Q: The site on Excisionase is a largely helical surface where hydrophobic side chains lie among charged ones, bordered by loops. How can a nanobody cover the greasy parts while satisfying the polar groups? Numbering runs sequentially along each chain, without an antibody scheme.

The target sequence is: MTEVEKTAQQEFDEIYITSSEIGQELGVCRATLVNARRRGLLPDPIIVNGAQIFIWKRDVVRPYLDAWRIMLQARRGELV

The starting nanobody is: QVQLQESGGGLVQAGGSLRLSCAASGSTSGILVMGWYRQAPGKEREQVAGILSGGKTYYADSVKGRFTISRDNDTVYLQMNSLKPEDTAVYYCAALQRSLERPGRFVFYWGQGTQVTVSS

Predicted structure:
């Protein structure tokens, strides 16, 4: 049995989520996500220095994404 | 500020039922979603069920057909039937509120949790 030493990329992916992954998970485009962030639906992101990349800790953002997903599903007629 | 107080947890045999309650108090206008999460020891907290202010509901696949969420004003209930040992966890009430003090900001609140233990 090999010990599974996680790569830096694997460690990053376990802890952090990007705007792109959020958009893919919730089925929303970048503009919708930017508007939601500016309207305070998500907590403040971590901004990668010198880049236009926003990330969040998964455990911090997860309940906000759960709530947003339910509201989106309701608007799309996917809940009863 | 919103305070959430859970009640109704306890020890129950497999196949049994429990009803959890969560009362929201304080400045409760603007609560959009209330619901329940659970966390078993050594595991990540997971969403169990949610209810929107308009009454629509969401359930995790693992509890569909067994758990029912309902809301009466600022109190939310989780009826848990056909309980399994795998349902053993601390159950947390949670609420998402749109703050009127900070326009457009959402605030998430948690209760202190209530233990549910299902023995085989």
């Amino acid at each position: 049995m090999t010990e599974v030493e996680k790569t830096a990329q694997q460690e990053f992916d376990e802890i952090y989520i990007t705007s792109s992954e959020i958009g893919q998970e919730l089925g929303v485009c970048r503009a919708t996500l930017v508007n939601a962030r500016r309207r305070g639906l998500l907590p403040d992101p971590i901004i990668v220095n010198g880049a236009q990349i926003f990330i969040w800790k998964r455990d911090v953002v997860r309940p906000y994404l759960d709530a947003w997903r339910i509201m989106l599903q309701a608007r799309r007629g996917e809940l009863v | 500020q919103v305070q959430l107080q859970e009640s109704g947890g306890g020890l129950v045999q497999a196949g049994g039922s429990l009803r959890l309650s969560c009362a929201a108090s304080g400045s409760t206008s603007g609560i959009l979603v209330m619901g329940w999460y659970r966390q078993a020891p050594g595991k990540e907290r997971e969403q169990v069920a949610g209810i929107l202010s308009g009454g629509k509901t969401y359930y995790a696949d693992s509890v569909k057909g067994r758990f029912t969420i309902s809301r009466d004003n600022d109190t939310v209930y989780l009826q848990m039937n056909s309980l399994k040992p795998e349902d053993t966890a601390v159950y947390y009430c949670a609420a998402l509120q749109r703050s009127l003090e900070r326009p457009g900001r959402f605030v998430f609140y948690w209760g202190q949790g209530t233990q549910v233990t299902v023995s085989s």

A: Every structure and outcome here comes from prediction, and none from a binding measurement. At the start, the binder's CDR2 covers the target around I70, its CDR3 reaches target G40 and Y64, and its framework residues Y37 and Q47 hydrogen-bond to target D66 and R69, respectively. Each variant is compared with the parent, meaning the best design so far.

Q: Binder F106 in CDR3 rests against target G40 and L41, with a backbone hydrogen bond to G40. What does F106->V do?

A: Computed binding is essentially unchanged, and the parent stays. Valine keeps the hydrogen bond and touches target L41 and Y64. Elsewhere, binder R98 bonds to the backbone of target R39, while binder V33 leaves target M71. These gains and losses may cancel.

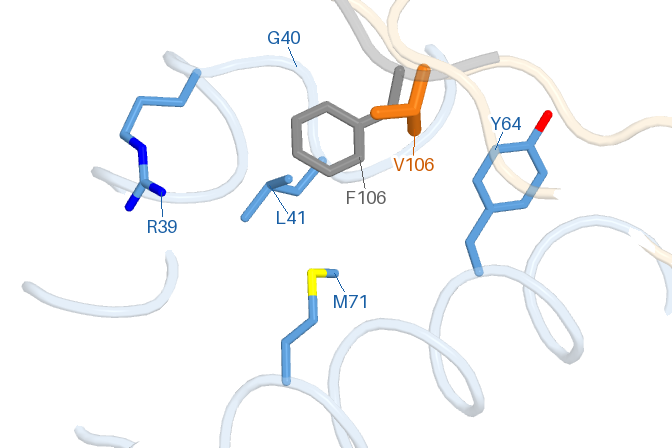
F106->V near target G40, L41 and Y64, with the old side chain gray, the new one orange and target residues blue. Throughout, dashed lines are the polar contacts of just the one model drawn; the discussion ignores those that don't recur across predictions.

Q: Binder L32 in CDR1 grazes target M71, and binder L52 in CDR2 sits on I70 and M71. What about L32->I with L52->Y?

A: The pair scores far below the parent. No reliable binding arrangement emerges, so there are no new contacts to read, and this variant alone cannot separate the swaps.

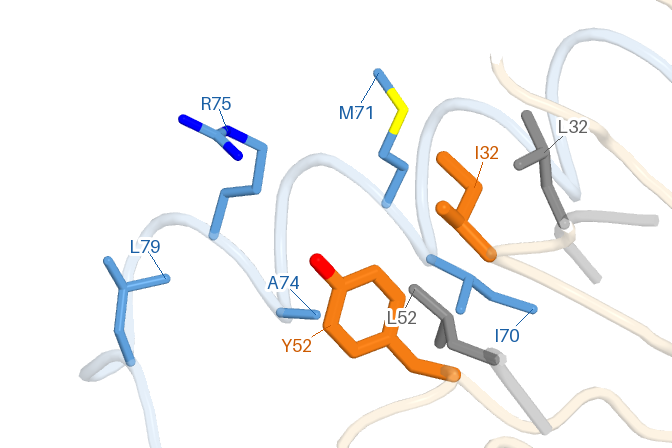
L52->Y and L32->I beside target I70, M71 and A74.

Q: And L52->F alone, at that same contact with target I70 and M71?

A: Predicted affinity decreases sharply, and the binder's placement becomes uncertain. Phenylalanine is hydrophobic too, so the likely trouble is fitting a broad, rigid ring into leucine's space.

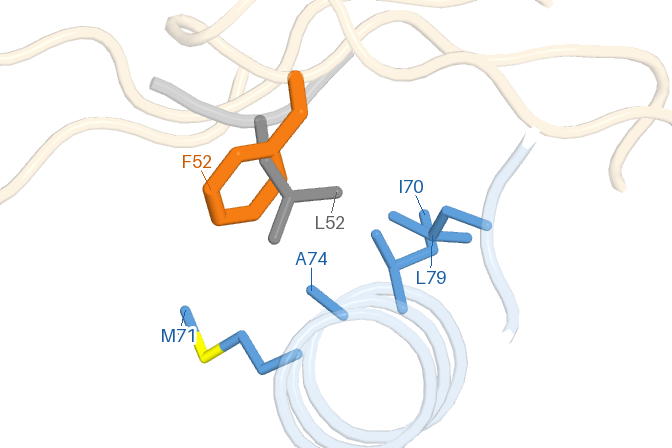
L52->F beside target I70, M71 and A74.

Q: Binder V33 in CDR1 touches target M71. What if V33->A is combined with F106->L, at target G40 and L41?

A: That variant underperforms in silico. Alanine makes no lasting contact, while leucine keeps the backbone bond and the contact with target L41. Binder L96 also loses target Y64, and binder G104 loses its bond to target G40. Trimming both side chains may loosen the fit.

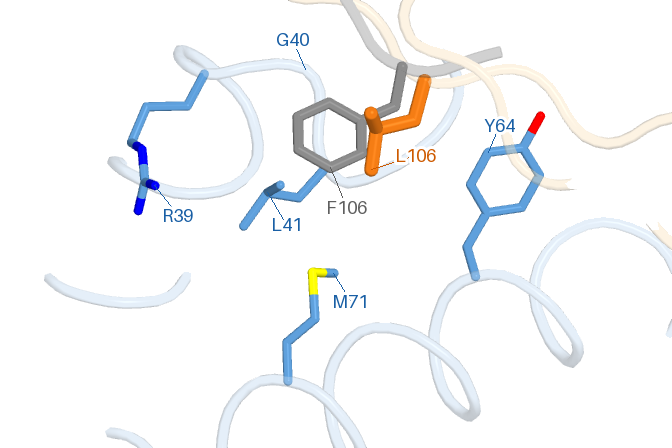
F106->L near target G40, L41 and Y64.

Q: In CDR3, L96 lies against target Y64 and A67, and F108 against target P63 and Y64. How do L96->V and F108->L fare together?

A: Computed binding goes down steeply, leaving no trustworthy model of the complex. Shrinking both neighbors of target Y64 may leave its ring poorly covered, though neither swap is isolated.

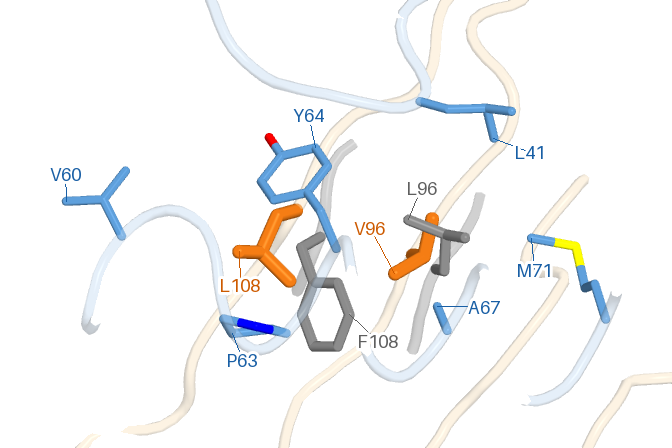
F108->L and L96->V around target P63, Y64 and A67.

Q: What about L52->Y by itself, replacing the leucine on target I70 and M71?

A: It is computed to be strongly unfavorable, with no convincing placement, so tyrosine does the damage even without L32->I. Both aromatic swaps suggest that this spot has little room for a ring.

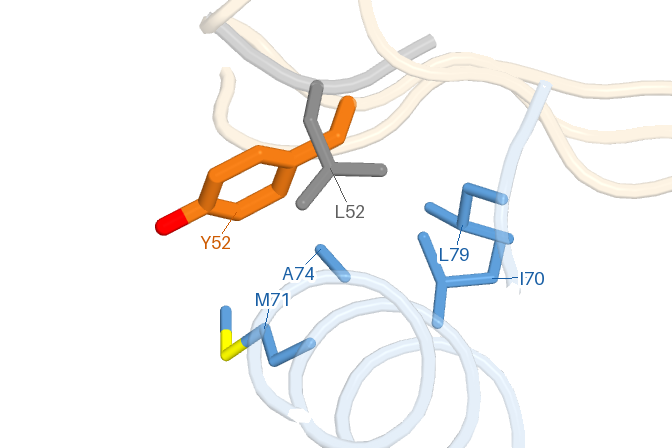
L52->Y beside target I70, M71 and A74.

Q: Binder T57 in CDR2 only brushes target L79 and V80. What follows from T57->Y?

A: The variant scores below the parent. Tyrosine does settle against target V80, so the contacts do not explain the decline.

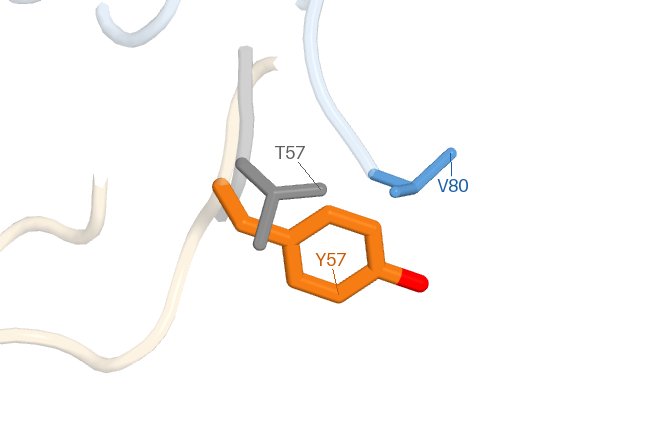
T57->Y beside target V80.

Q: Binder K56 in CDR2 lies along target A74, L79 and V80. What happens with K56->E plus V33->A, at the contact with target M71?

A: Predicted affinity decreases. Glutamate retains only target A74, and alanine again has no stable partner. Lysine's long hydrocarbon stem can act as a hydrophobic surface, so lost packing at either position could be responsible.

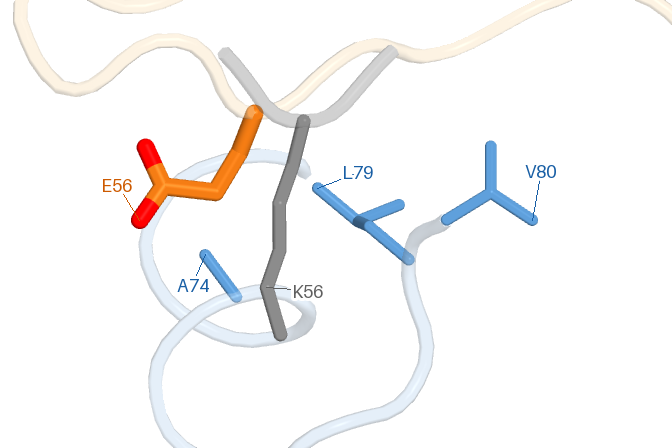
K56->E near target A74, L79 and V80.

Q: How does F108->R fare, replacing the ring on target P63 and Y64?

A: It underperforms badly in silico, and the complex cannot be modelled with confidence. Burying a charge against proline and tyrosine probably costs too much in lost hydration.

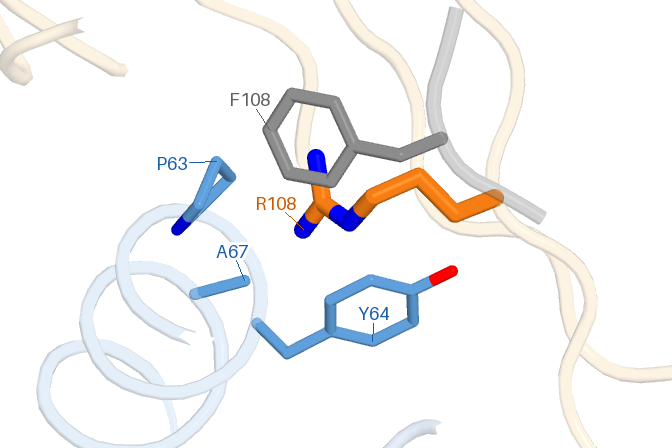
F108->R near target P63, Y64 and A67.

Q: And F108->I, against the same target P63 and Y64?

A: Computed binding goes up, and this variant becomes the parent. Isoleucine keeps both contacts, and its backbone hydrogen-bonds to target Y64. A compact, branched hydrophobe may let the main chain settle closer.

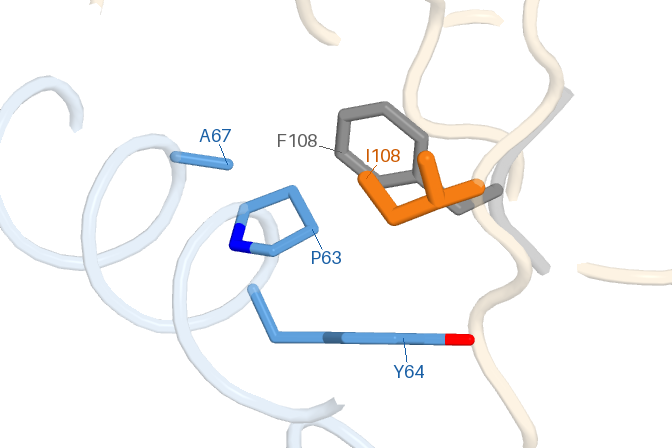
F108->I near target P63, Y64 and A67.

Q: Binder R105 in CDR3 forms a salt bridge with target D44. What does R105->F do?

A: The swap is computed to be unfavorable. Phenylalanine leans on target G40, binder R102 takes over the salt bridge, and binder K56 loses a hydrogen bond that this parent makes to the backbone of target A74. The replacement bridge apparently does not make up for the losses.

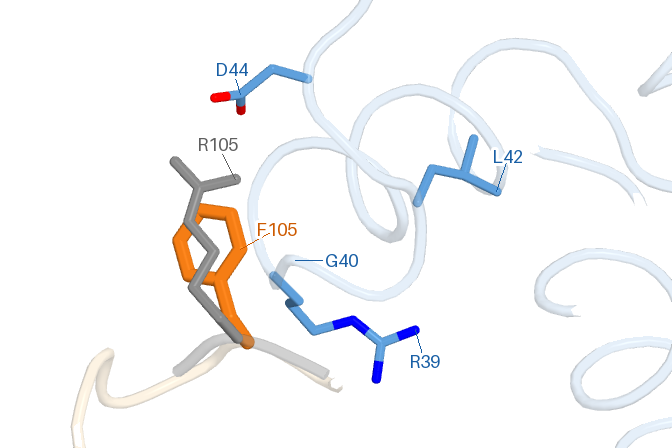
R105->F near target G40, L42 and D44.

Q: Binder K56 has that bond and touches target A74, L79 and V80, while Y58 in CDR2 covers target R69 and I70. What about K56->D with Y58->H?

A: Together they score far below the parent, with no dependable binding geometry. Both replacements are smaller and more polar, which may strip hydrophobic cover from this end of the site, but their separate effects are unknown.

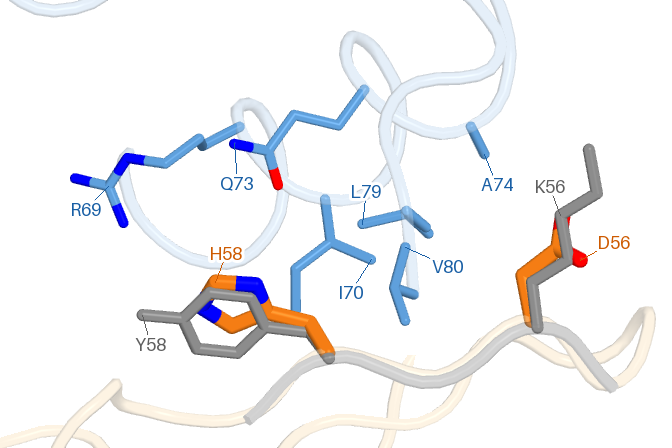
Y58->H and K56->D near target R69, I70, A74 and L79.

Q: Binder R102 in CDR3 has no regular partner, while binder I108 touches target P63 and bonds to Y64. What comes of R102->Y with I108->L?

A: Computed binding goes down. Tyrosine finds no partner either. Leucine touches target P63 and Y64 but lacks the backbone bond, and binder K56 loses its bond to target A74. Isoleucine's branching may matter, although R102->Y could contribute.

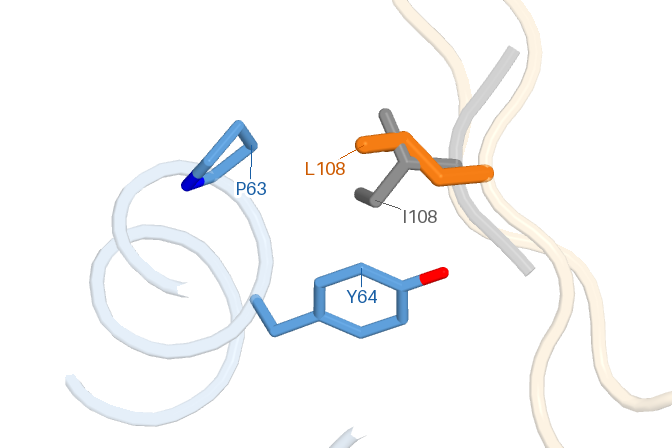
I108->L beside target P63 and Y64.

Q: Suppose Y58->F, over target R69 and I70, comes with R105->N, at the salt bridge to target D44?

A: Predicted affinity decreases greatly, and no clear docking arrangement remains. Removing the hydroxyl, the positive charge or both may be the cause.

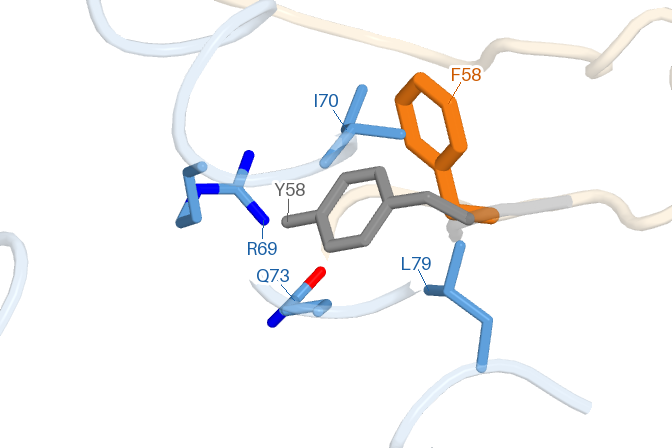
Y58->F near target R69, I70 and Q73.

Q: What about Y58->W alone, over the same target R69 and I70?

A: It outperforms the parent in silico and is carried forward with I108. Tryptophan keeps both contacts and reaches target L79, while binder V33 gains target A67. The larger ring seems to span the gap between the target's helix and its terminal loop.

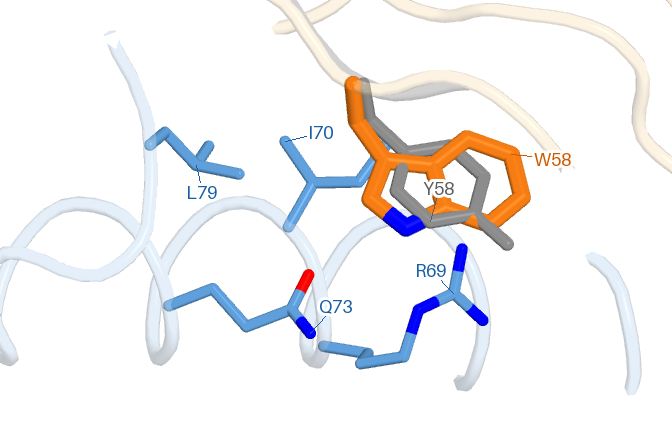
Y58->W near target R69, I70 and L79.

Q: Binder S29 in CDR1 has no consistent contact, and V107 in CDR3 skims target Y64. How do S29->F and V107->M fare?

A: The pair scores above the parent, and both swaps are kept. Phenylalanine makes no consistent contact either, and methionine still only skims target Y64. The backbone bond from binder I108 to target Y64, which seems to come and go, is regained, while binder G104 loses its bond to target G40. These contacts offer no clear explanation, and neither swap can be credited alone.

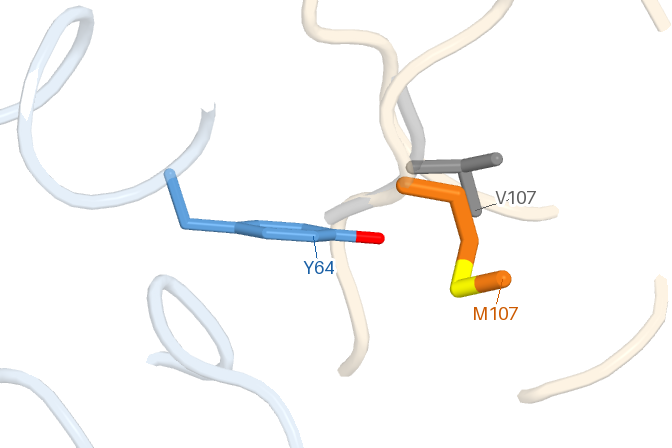
V107->M beside target Y64.

Q: With binder M107 just brushing target Y64, what does M107->E do?

A: Predicted affinity holds about level, so methionine stays. Glutamate makes the same glancing contact, suggesting a position exposed enough to tolerate a charge.

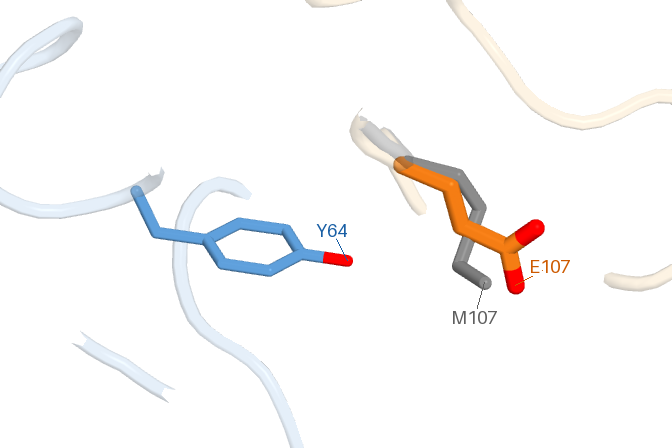
M107->E beside target Y64.

Q: Binder K56 still lies along target A74, L79 and V80. What happens with K56->W?

A: Computed binding goes down by a large margin. The new ring touches target A74 and L79 but misses V80, and binder W58 loses its own contact with target L79. The neighboring tryptophans may compete for the same space.

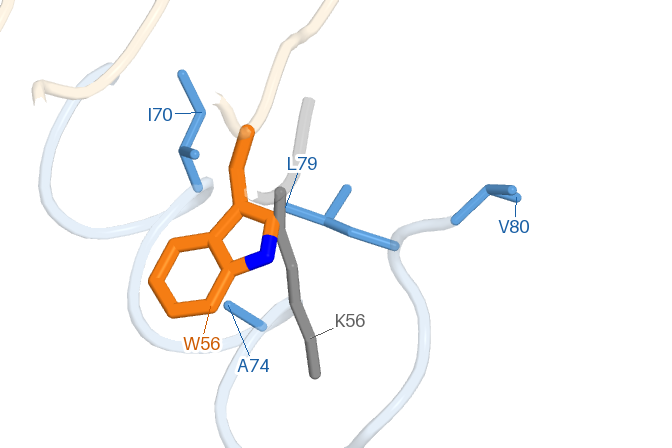
K56->W near target A74, L79 and V80.

Q: Which design comes out best overall?

A: The one carrying S29->F, Y58->W, V107->M and F108->I. It scores far above the start, with a confidently predicted interface.

Its sequence is: QVQLQESGGGLVQAGGSLRLSCAASGSTFGILVMGWYRQAPGKEREQVAGILSGGKTWYADSVKGRFTISRDNDTVYLQMNSLKPEDTAVYYCAALQRSLERPGRFMIYWGQGTQVTVSS

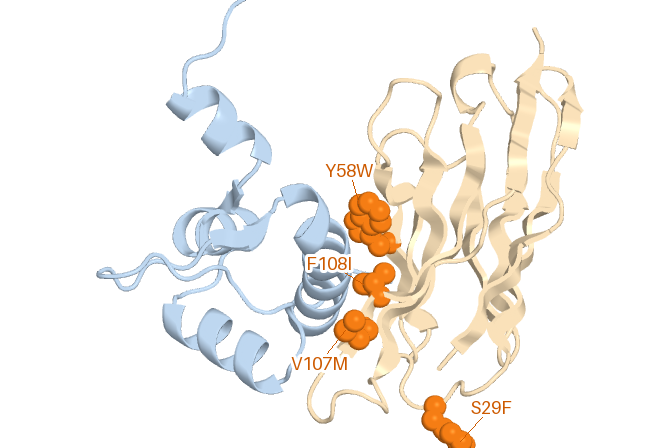
The final complex, with the target pale blue, the binder pale orange and side chains that differ from the start as orange spheres.

Q: What does this target want from a binder?

A: The predictions favor hydrophobic side chains matched in shape to each patch. In the binder, that means isoleucine at 108 against target P63 and Y64, leucine at 52 against I70 and M71, and tryptophan at 58 across R69, I70 and L79, with a slender lysine at 56 beside it.

Binder V33 and L96 cover the target helix around A67, and framework Y37, Q47 and W110, never varied here, meet target P63, D66 and R69. Binder position 106 bonds to target G40 through its backbone and accepts valine. Arginine is favored over phenylalanine at binder 105, though in the final model it rests on target P43 rather than bridging to D44. Binder F29 and M107 help as a pair, for unclear reasons.

The predictions argue against aromatic rings at binder positions 52, 56 and 57, against arginine at 108, and against shrinking several contact residues at once.